A binder at this site on a glutathione S-transferase from Helotiales had to reconcile two kinds of chemistry. Lysines, arginines and glutamates needed charged or polar partners, while tyrosines and aliphatic side chains nearby offered surface to pack against. All structures and outcomes below are predictions from models, and none was checked by experiment.

Target sequence: MAGIAGLLVDPNYGFVILAASSSLVLNVVHTMNTGKYRKEAEVAYPACYAPSSRTDIEAVRFNSAQRAHANFTEHLTPFITALLVSGLKFPVASASMGAVWSVSRFFYMRGYSQALKAEGKGRYAGGLGIGHTLVELILIGTTAYTGLGLALGW

Starting binder, an 89-residue minibinder: SYERTEEDKKYDEIEKIFDPSQGPPPQHPKYNEIFKNPEVQRLVRELEAVEMEHYLAGFKNGLSWDEMLEKLFSDPRWQEIKARLRKFQ

Structure prediction before any mutation:
Amino acid sequence: MAGIAGLLVDPNYGFVILAASSSLVLNVVHTMNTGKYRKEAEVAYPACYAPSSRTDIEAVRFNSAQRAHANFTEHLTPFITALLVSGLKFPVASASMGAVWSVSRFFYMRGYSQALKAEGKGRYAGGLGIGHTLVELILIGTTAYTGLGLALGW
Amino acid sequence: SYERTEEDKKYDEIEKIFDPSQGPPPQHPKYNEIFKNPEVQRLVRELEAVEMEHYLAGFKNGLSWDEMLEKLFSDPRWQEIKARLRKFQ
Repeated sequence: MAGIAGLLVDPNYGFVILAASSSLVLNVVHTMNTGKYRKEAEVAYPACYAPSSRTDIEAVRFNSAQRAHANFTEHLTPFITALLVSGLKFPVASASMGAVWSVSRFFYMRGYSQALKAEGKGRYAGGLGIGHTLVELILIGTTAYTGLGLALGW
Repeated sequence: SYERTEEDKKYDEIEKIFDPSQGPPPQHPKYNEIFKNPEVQRLVRELEAVEMEHYLAGFKNGLSWDEMLEKLFSDPRWQEIKARLRKFQ
């Protein structure tokens, strides 16, 4: 591709940016989800969780939604980093895996928030809620490969 | 049944490797029994159906998130399902 200042990026990298954008939108979705359950449980800011003494389903669902959001945030930084780096070498494959990550994260959030299984196990969503783990594993490998290729001149 | 339990164990082992900080939220022990009740599961799914209806309508009509939540929490069907769920607590 012919390069111009500010356009030295493979056009297929646009798909990587779109995948990253979807994960940012998904963070807003997590905020809205947790906020809904916070209002339902009547848990005031700045509390992160309802008190452990509460036994009502509203408190359990809020704690689950908050934990799902916290887990999403914990994984967002490494995911975004790996997506953007791996996308330098593998833009279409990385973007596709990023889409899988976001879909899996949505089901993780929904399954967790339903609170229908003991120990928050609804987050696995019958397998739909663990696909993000596989993507992160693959992206670790493709990111390392990309870095090695740049360092060694591949 | 048994296959579902083994599947959960498999997923737990995967998470331990790649997300060792992941833990379930605090949960009162009575929920181990409540979750097994098919009526509770049905009521939660019905609750989610009402919620989805409101999310879609709020998006279509341009409601703010707070406006949508006010309409949802005021819905008599939503309120009745919540009242029925409270009987199990």

Each trial mutated the binder and was compared with the best design so far, initially this starting sequence.

The first trial put phenylalanine in place of Tyr11 and lysine in place of Glu51, and predicted binding was much weaker. No reliable complex emerged. In the binder's first helix, Tyr11 had rested on the target's Tyr124 and Ile130; in its third, Glu51 had formed a salt bridge with the target's Lys36. Reversing that charge plausibly caused repulsion, though neither mutation was tried alone.

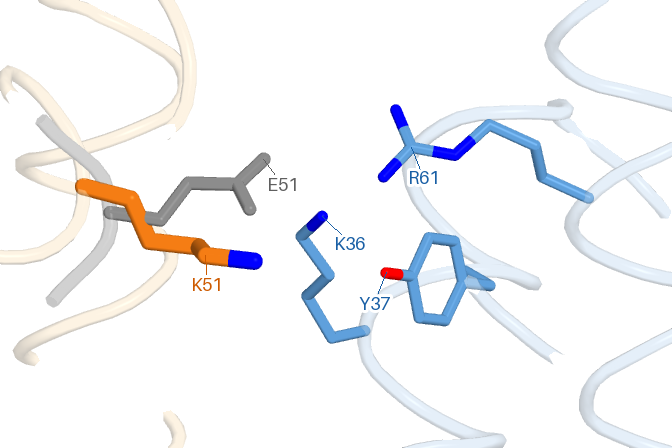
Lysine in place of Glu51, overlaid on the earlier pose near the target's Lys36, Tyr37 and Arg61, with the old side chain gray, the new one orange and target residues blue. Dashes in these pictures mark polar contacts in a single prediction; some don't hold up in repeat predictions, and the text doesn't count them.

With phenylalanine in place of Pro25 and leucine in place of Tyr55, computed binding went down sharply. The loop proline had nestled against the target's Asn63, Ser64 and Tyr112, whereas phenylalanine only grazed its Arg67, suggesting a poor fit for a large ring. Binder position 55, in the third helix, lost only a marginal contact.

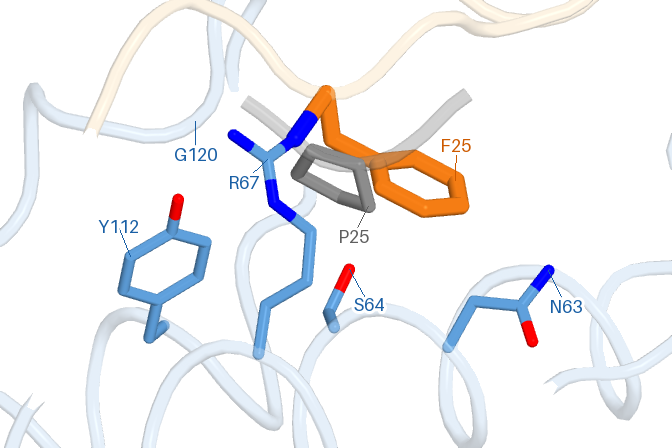
Phenylalanine in place of Pro25, with the target's Asn63, Ser64, Arg67 and Tyr112.

Tryptophan in place of Gly23, with lysine in place of Pro25, was predicted to be damaging. Tryptophan lay against the target's Tyr112 without glycine's backbone hydrogen bond to it, and lysine found no lasting partner. The binder shifted and its first helix lost salt bridges, perhaps because the loop could not accommodate the bulk.

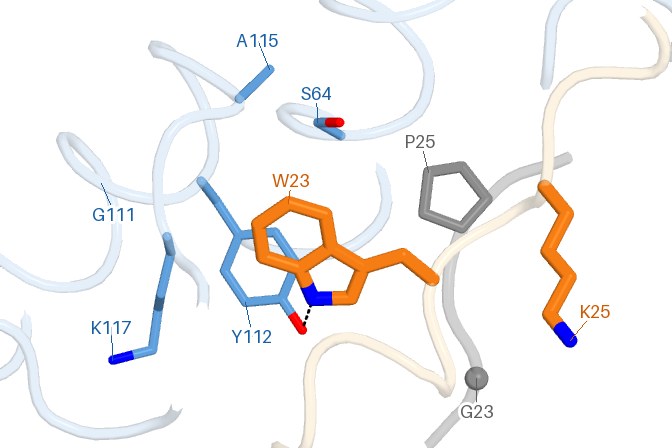
Tryptophan in place of Gly23 and lysine in place of Pro25, with the old binder overlaid on the new pose near the target's Ser64 and Tyr112.

Predicted binding was greatly reduced by threonine in place of Asp12 and glycine in place of Glu51. The complex could not be modelled with confidence. Both mutations removed acids that had paired with target lysines, Lys121 and Lys36 respectively, and glycine may also have loosened the binder's third helix.

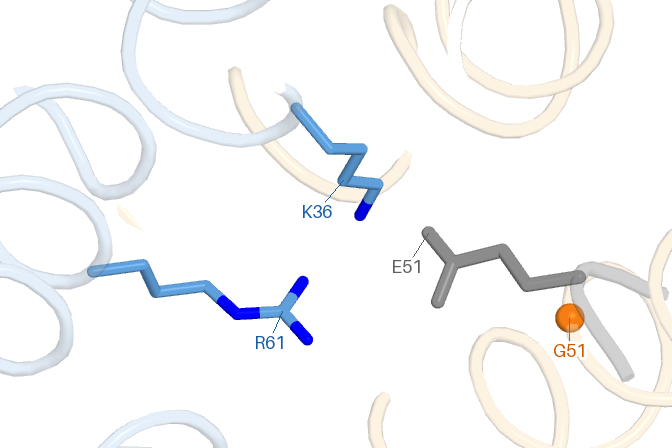
Glycine in place of Glu51, overlaid on the earlier pose near the target's Lys36 and Arg61.

Serine in place of Gln22 and aspartate in place of Glu51 improved predicted binding, and both were carried forward. The shorter acid kept the bridge to the target's Lys36 and no longer sat close to its Glu40, possibly easing repulsion. Serine gave up glutamine's hydrogen bonds from the loop to the target's Arg67, Asn71, Tyr108 and Tyr112, so its contacts offered no explanation for the gain.

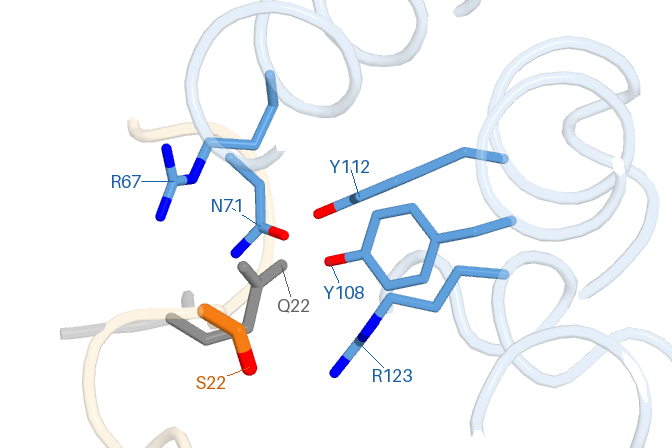
Serine in place of Gln22, with the target's Arg67, Asn71, Tyr108 and Tyr112.

Aspartate in place of Phe73, together with histidine in place of Arg86, was expected to hurt. From the binder's fourth helix, phenylalanine had covered the target's Lys39 and Glu40, whose long side chains offer nonpolar surface; aspartate hardly reached the lysine. That loss may have outweighed a new hydrogen bond from histidine, in the fifth helix, to the target's Glu58.

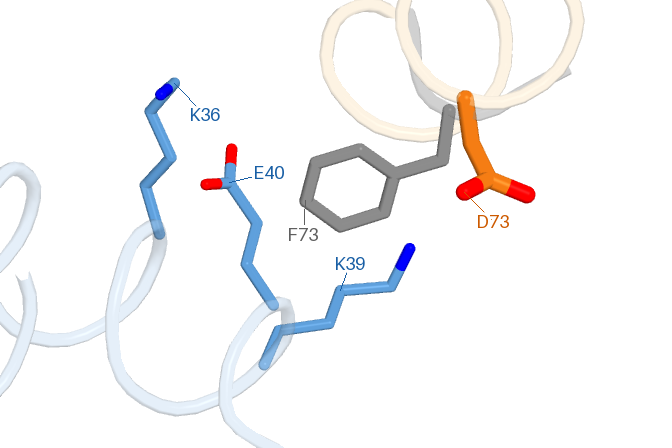
Aspartate in place of Phe73, with the target's Lys36, Lys39 and Glu40.

Predicted binding was essentially unchanged with glutamate in place of Asp19 and valine in place of Pro24, both in the loop. The longer acid traded hydrogen bonds to the target's Asn71 and His75 for bonds to its Tyr108 and Tyr124 and a salt bridge with its Arg123. Valine only brushed the target's Glu119, where proline had packed. Gains and losses apparently balanced.

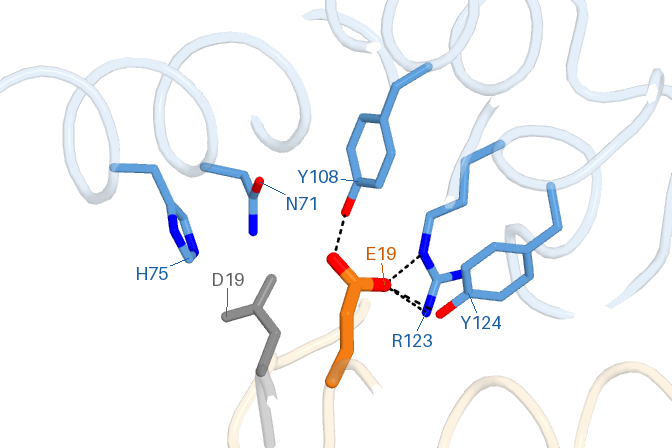
Glutamate in place of Asp19, with the target's Asn71, His75, Tyr108, Arg123 and Tyr124.

Aspartate in place of Ser22 and leucine in place of Phe35 were predicted to be tolerated, without clear benefit. Aspartate added a salt bridge to the target's Arg67 and hydrogen bonds to its Asn71 and Tyr108. Leucine, in the second helix, still covered the target's Leu116 and Lys117. Contacts lost from the binder's first helix may have offset the additions.

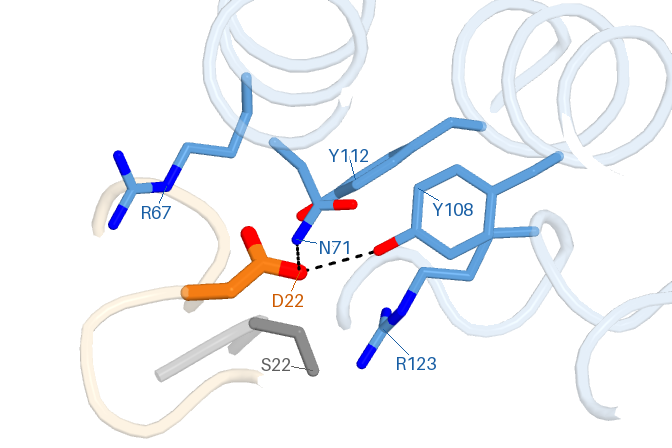
Aspartate in place of Ser22, with the target's Arg67, Asn71 and Tyr108.

Alanine in place of Pro25, on its own, made predicted binding stronger and joined the best design so far. It retained packing against the target's Asn63, Arg67 and Tyr112, let go of its Ser64, and added a backbone hydrogen bond to Tyr112. Unlike proline, alanine has a backbone NH and leaves the loop freer to adjust, either of which could explain the gain.

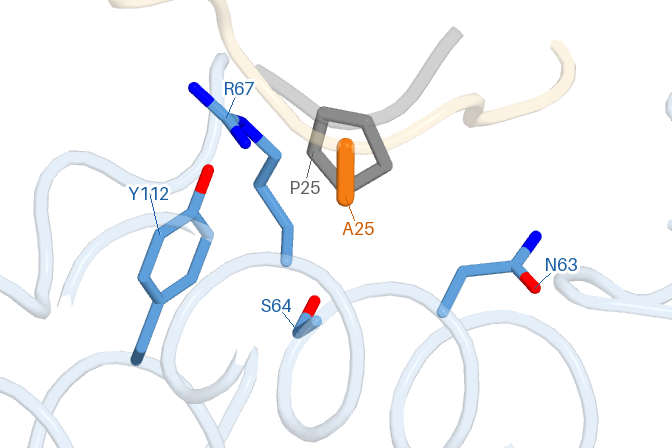
Alanine in place of Pro25, with the target's Asn63, Ser64, Arg67 and Tyr112.

Computed binding went down with lysine in place of Ser22 and arginine in place of Lys82. The new lysine lost serine's hydrogen bond to the target's Asn71 and brought positive charge against its Arg67. In the fifth helix, arginine kept the bridge to the target's Glu58 but exchanged the one to its Glu40 for one to its Glu42. Either change could have been responsible.

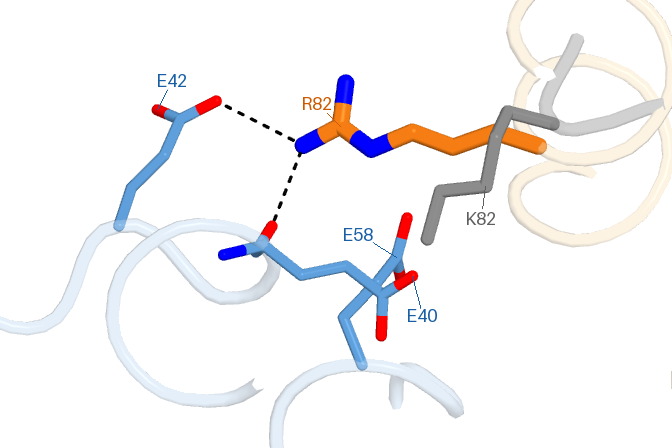
Arginine in place of Lys82, with the target's Glu40, Glu42 and Glu58.

Aspartate in place of Tyr11 left predicted binding about the same and was not kept. It still touched the target's Tyr124 and Ile130, though no longer its Gly126 and Gly127, while the binder's Asp12 gained a bridge to the target's Arg123. The aromatic ring therefore seemed dispensable.

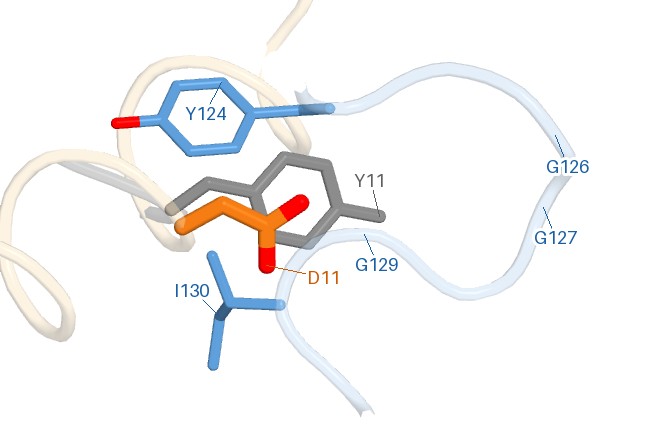
Aspartate in place of Tyr11, with the target's Tyr124, Gly126, Gly127 and Ile130.

Combining aspartate in place of Tyr11 with phenylalanine in place of His28 reduced predicted binding. Aspartate now touched only the target's Tyr124. The loop histidine had rested on the target's Ser53 and Thr55, but phenylalanine moved to its Val60 and Asn63, and the binder's Pro26 lost a backbone hydrogen bond to that asparagine. Since aspartate alone had been neutral, phenylalanine was the likelier cause.

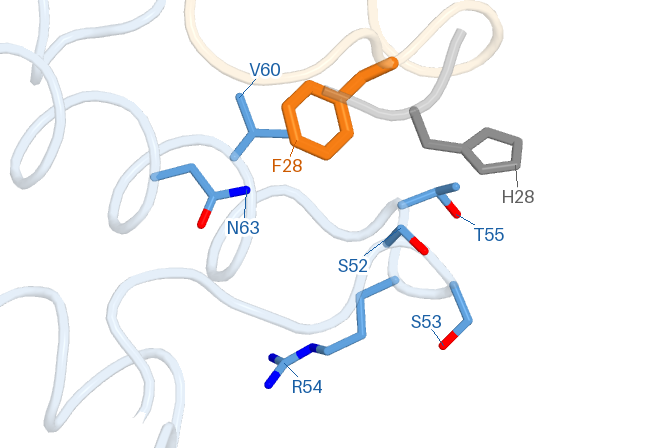
Phenylalanine in place of His28, with the target's Ser53, Thr55, Val60 and Asn63.

Phenylalanine in place of His28 and aspartate in place of Met52 were together expected to hurt. Aspartate gave a previously unengaged third-helix position a salt bridge to the target's Arg110. Phenylalanine again abandoned histidine's partners for the target's Val60, and the new bridge apparently did not compensate.

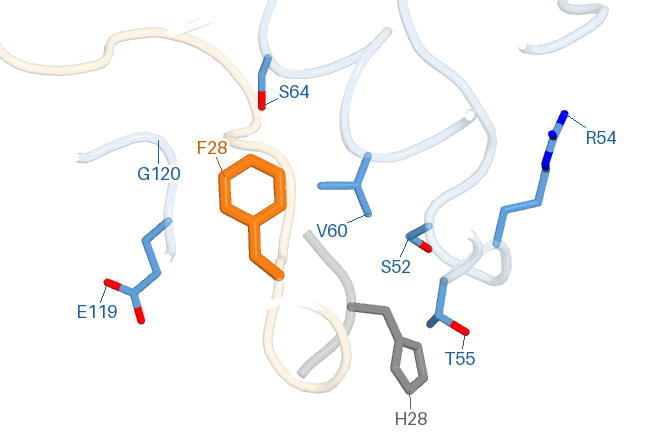
Phenylalanine in place of His28, with the target's Ser52, Arg54, Thr55 and Val60.

For proline in place of Gly23 with phenylalanine in place of His28, predicted binding was far weaker. Proline lost glycine's backbone hydrogen bond to the target's Arg67 and may have constrained the loop unfavorably. Phenylalanine lay on the target's Thr55 and Val60 but left its Ser53.

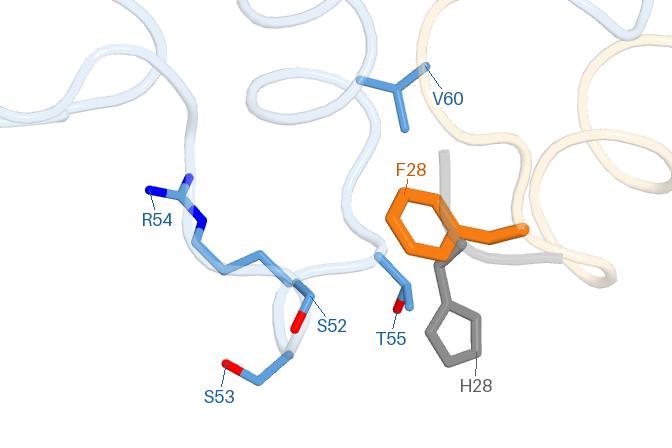
Phenylalanine in place of His28, with the target's Ser53, Thr55 and Val60.

Serine in place of Ala25 and tyrosine in place of Asp66 were predicted to be severely damaging. Of alanine's contacts, serine kept only the packing on the target's Tyr112, losing even the backbone hydrogen bond. Tyrosine, in the fourth helix, gave up the salt bridge to the target's Lys39 and gained nothing lasting. The two losses could not be separated.

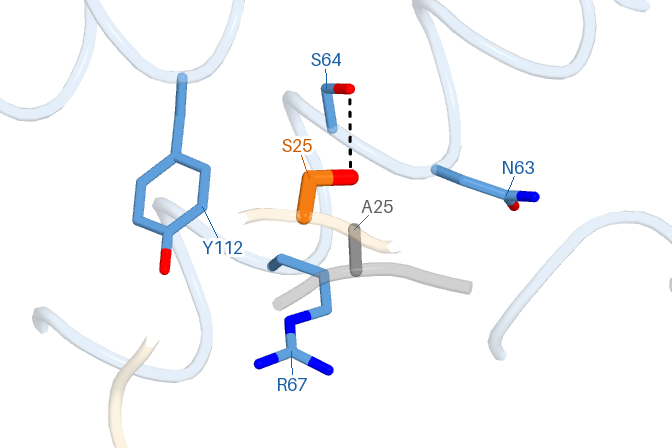
Serine in place of Ala25, with the target's Asn63, Ser64, Arg67 and Tyr112.

With phenylalanine in place of His28 as the sole mutation, computed binding went down. The ring spread across the target's Ser52, Arg54, Thr55, Ala59 and Val60, yet left its Ser53, and the binder's Pro26 again lost its hydrogen bond to the target's Asn63. Broader contact did not help, perhaps because the larger, nonpolar ring sat differently from histidine in every variant and disturbed its neighbors.

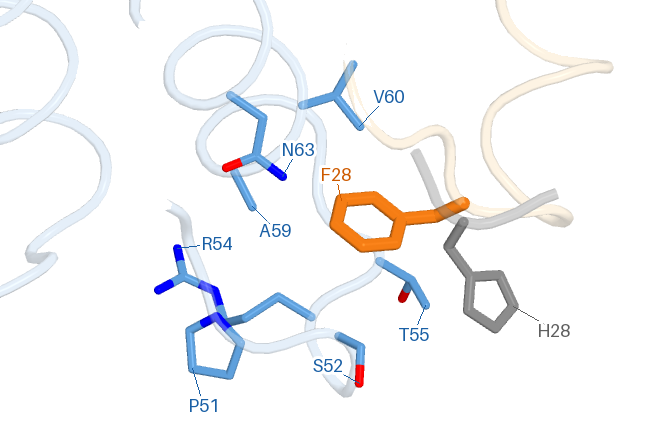
Phenylalanine in place of His28, with the target's Ser52, Arg54, Thr55, Ala59 and Val60.

Glutamine in place of Arg4 and tyrosine in place of Phe35 were predicted to be advantageous, and both were kept. Near the binder's N-terminus, glutamine still lay against the target's Lys121, without arginine's like charge. Tyrosine preserved packing on the target's Leu116, Lys117 and Ala118 and added a hydrogen bond to the Ala118 backbone. Either or both could have helped.

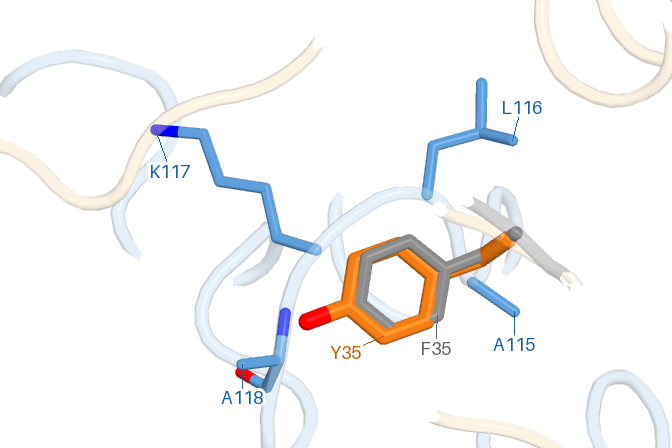
Tyrosine in place of Phe35, with the target's Ala115, Leu116, Lys117 and Ala118.

That design was the best overall, with a confidently modelled interface and much stronger predicted binding than the start. It carried glutamine in place of Arg4, serine in place of Gln22, alanine in place of Pro25, tyrosine in place of Phe35 and aspartate in place of Glu51.

Final binder: SYEQTEEDKKYDEIEKIFDPSSGPAPQHPKYNEIYKNPEVQRLVRELEAVDMEHYLAGFKNGLSWDEMLEKLFSDPRWQEIKARLRKFQ

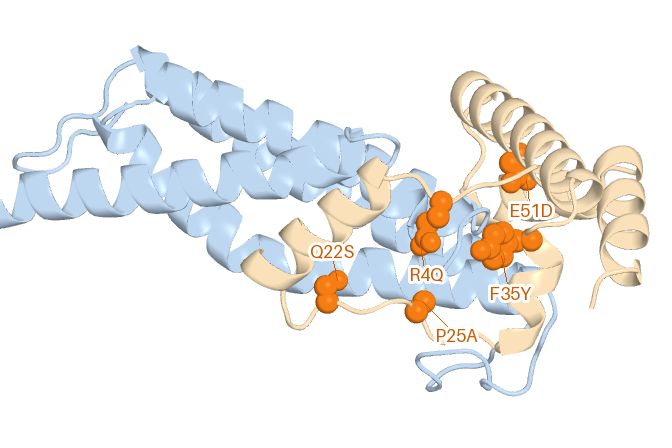
The final complex, with the target pale blue, the binder pale orange and side chains that differ from the start as orange spheres.

The predictions favored acids facing the target's basic residues: binder Asp8, Asp12, Glu15, Glu48, Asp51 and Asp66 paired respectively with target Lys117, Lys121, Arg123, Arg110, Lys36 and Lys39. Binder Lys82 complemented the target's Glu40 and Glu58. They also favored a compact binder loop, with Gly23 and Ala25 making backbone hydrogen bonds around the target's Arg67 and Tyr112, and His28 resting on its Ser53 and Thr55. Aromatic packing came from binder Phe18 on target Thr133 and Leu137, binder Tyr35 on target Leu116 to Ala118, and binder Phe73 on target Lys39 and Glu40, while binder position 11 accepted an acid.

The predictions argued against phenylalanine at binder position 28. Less directly, since those mutations came in pairs, they discouraged bulk at binder positions 23 and 25, positive charge beside the target's lysines and arginines, and removing the acids at binder positions 12, 51 and 66.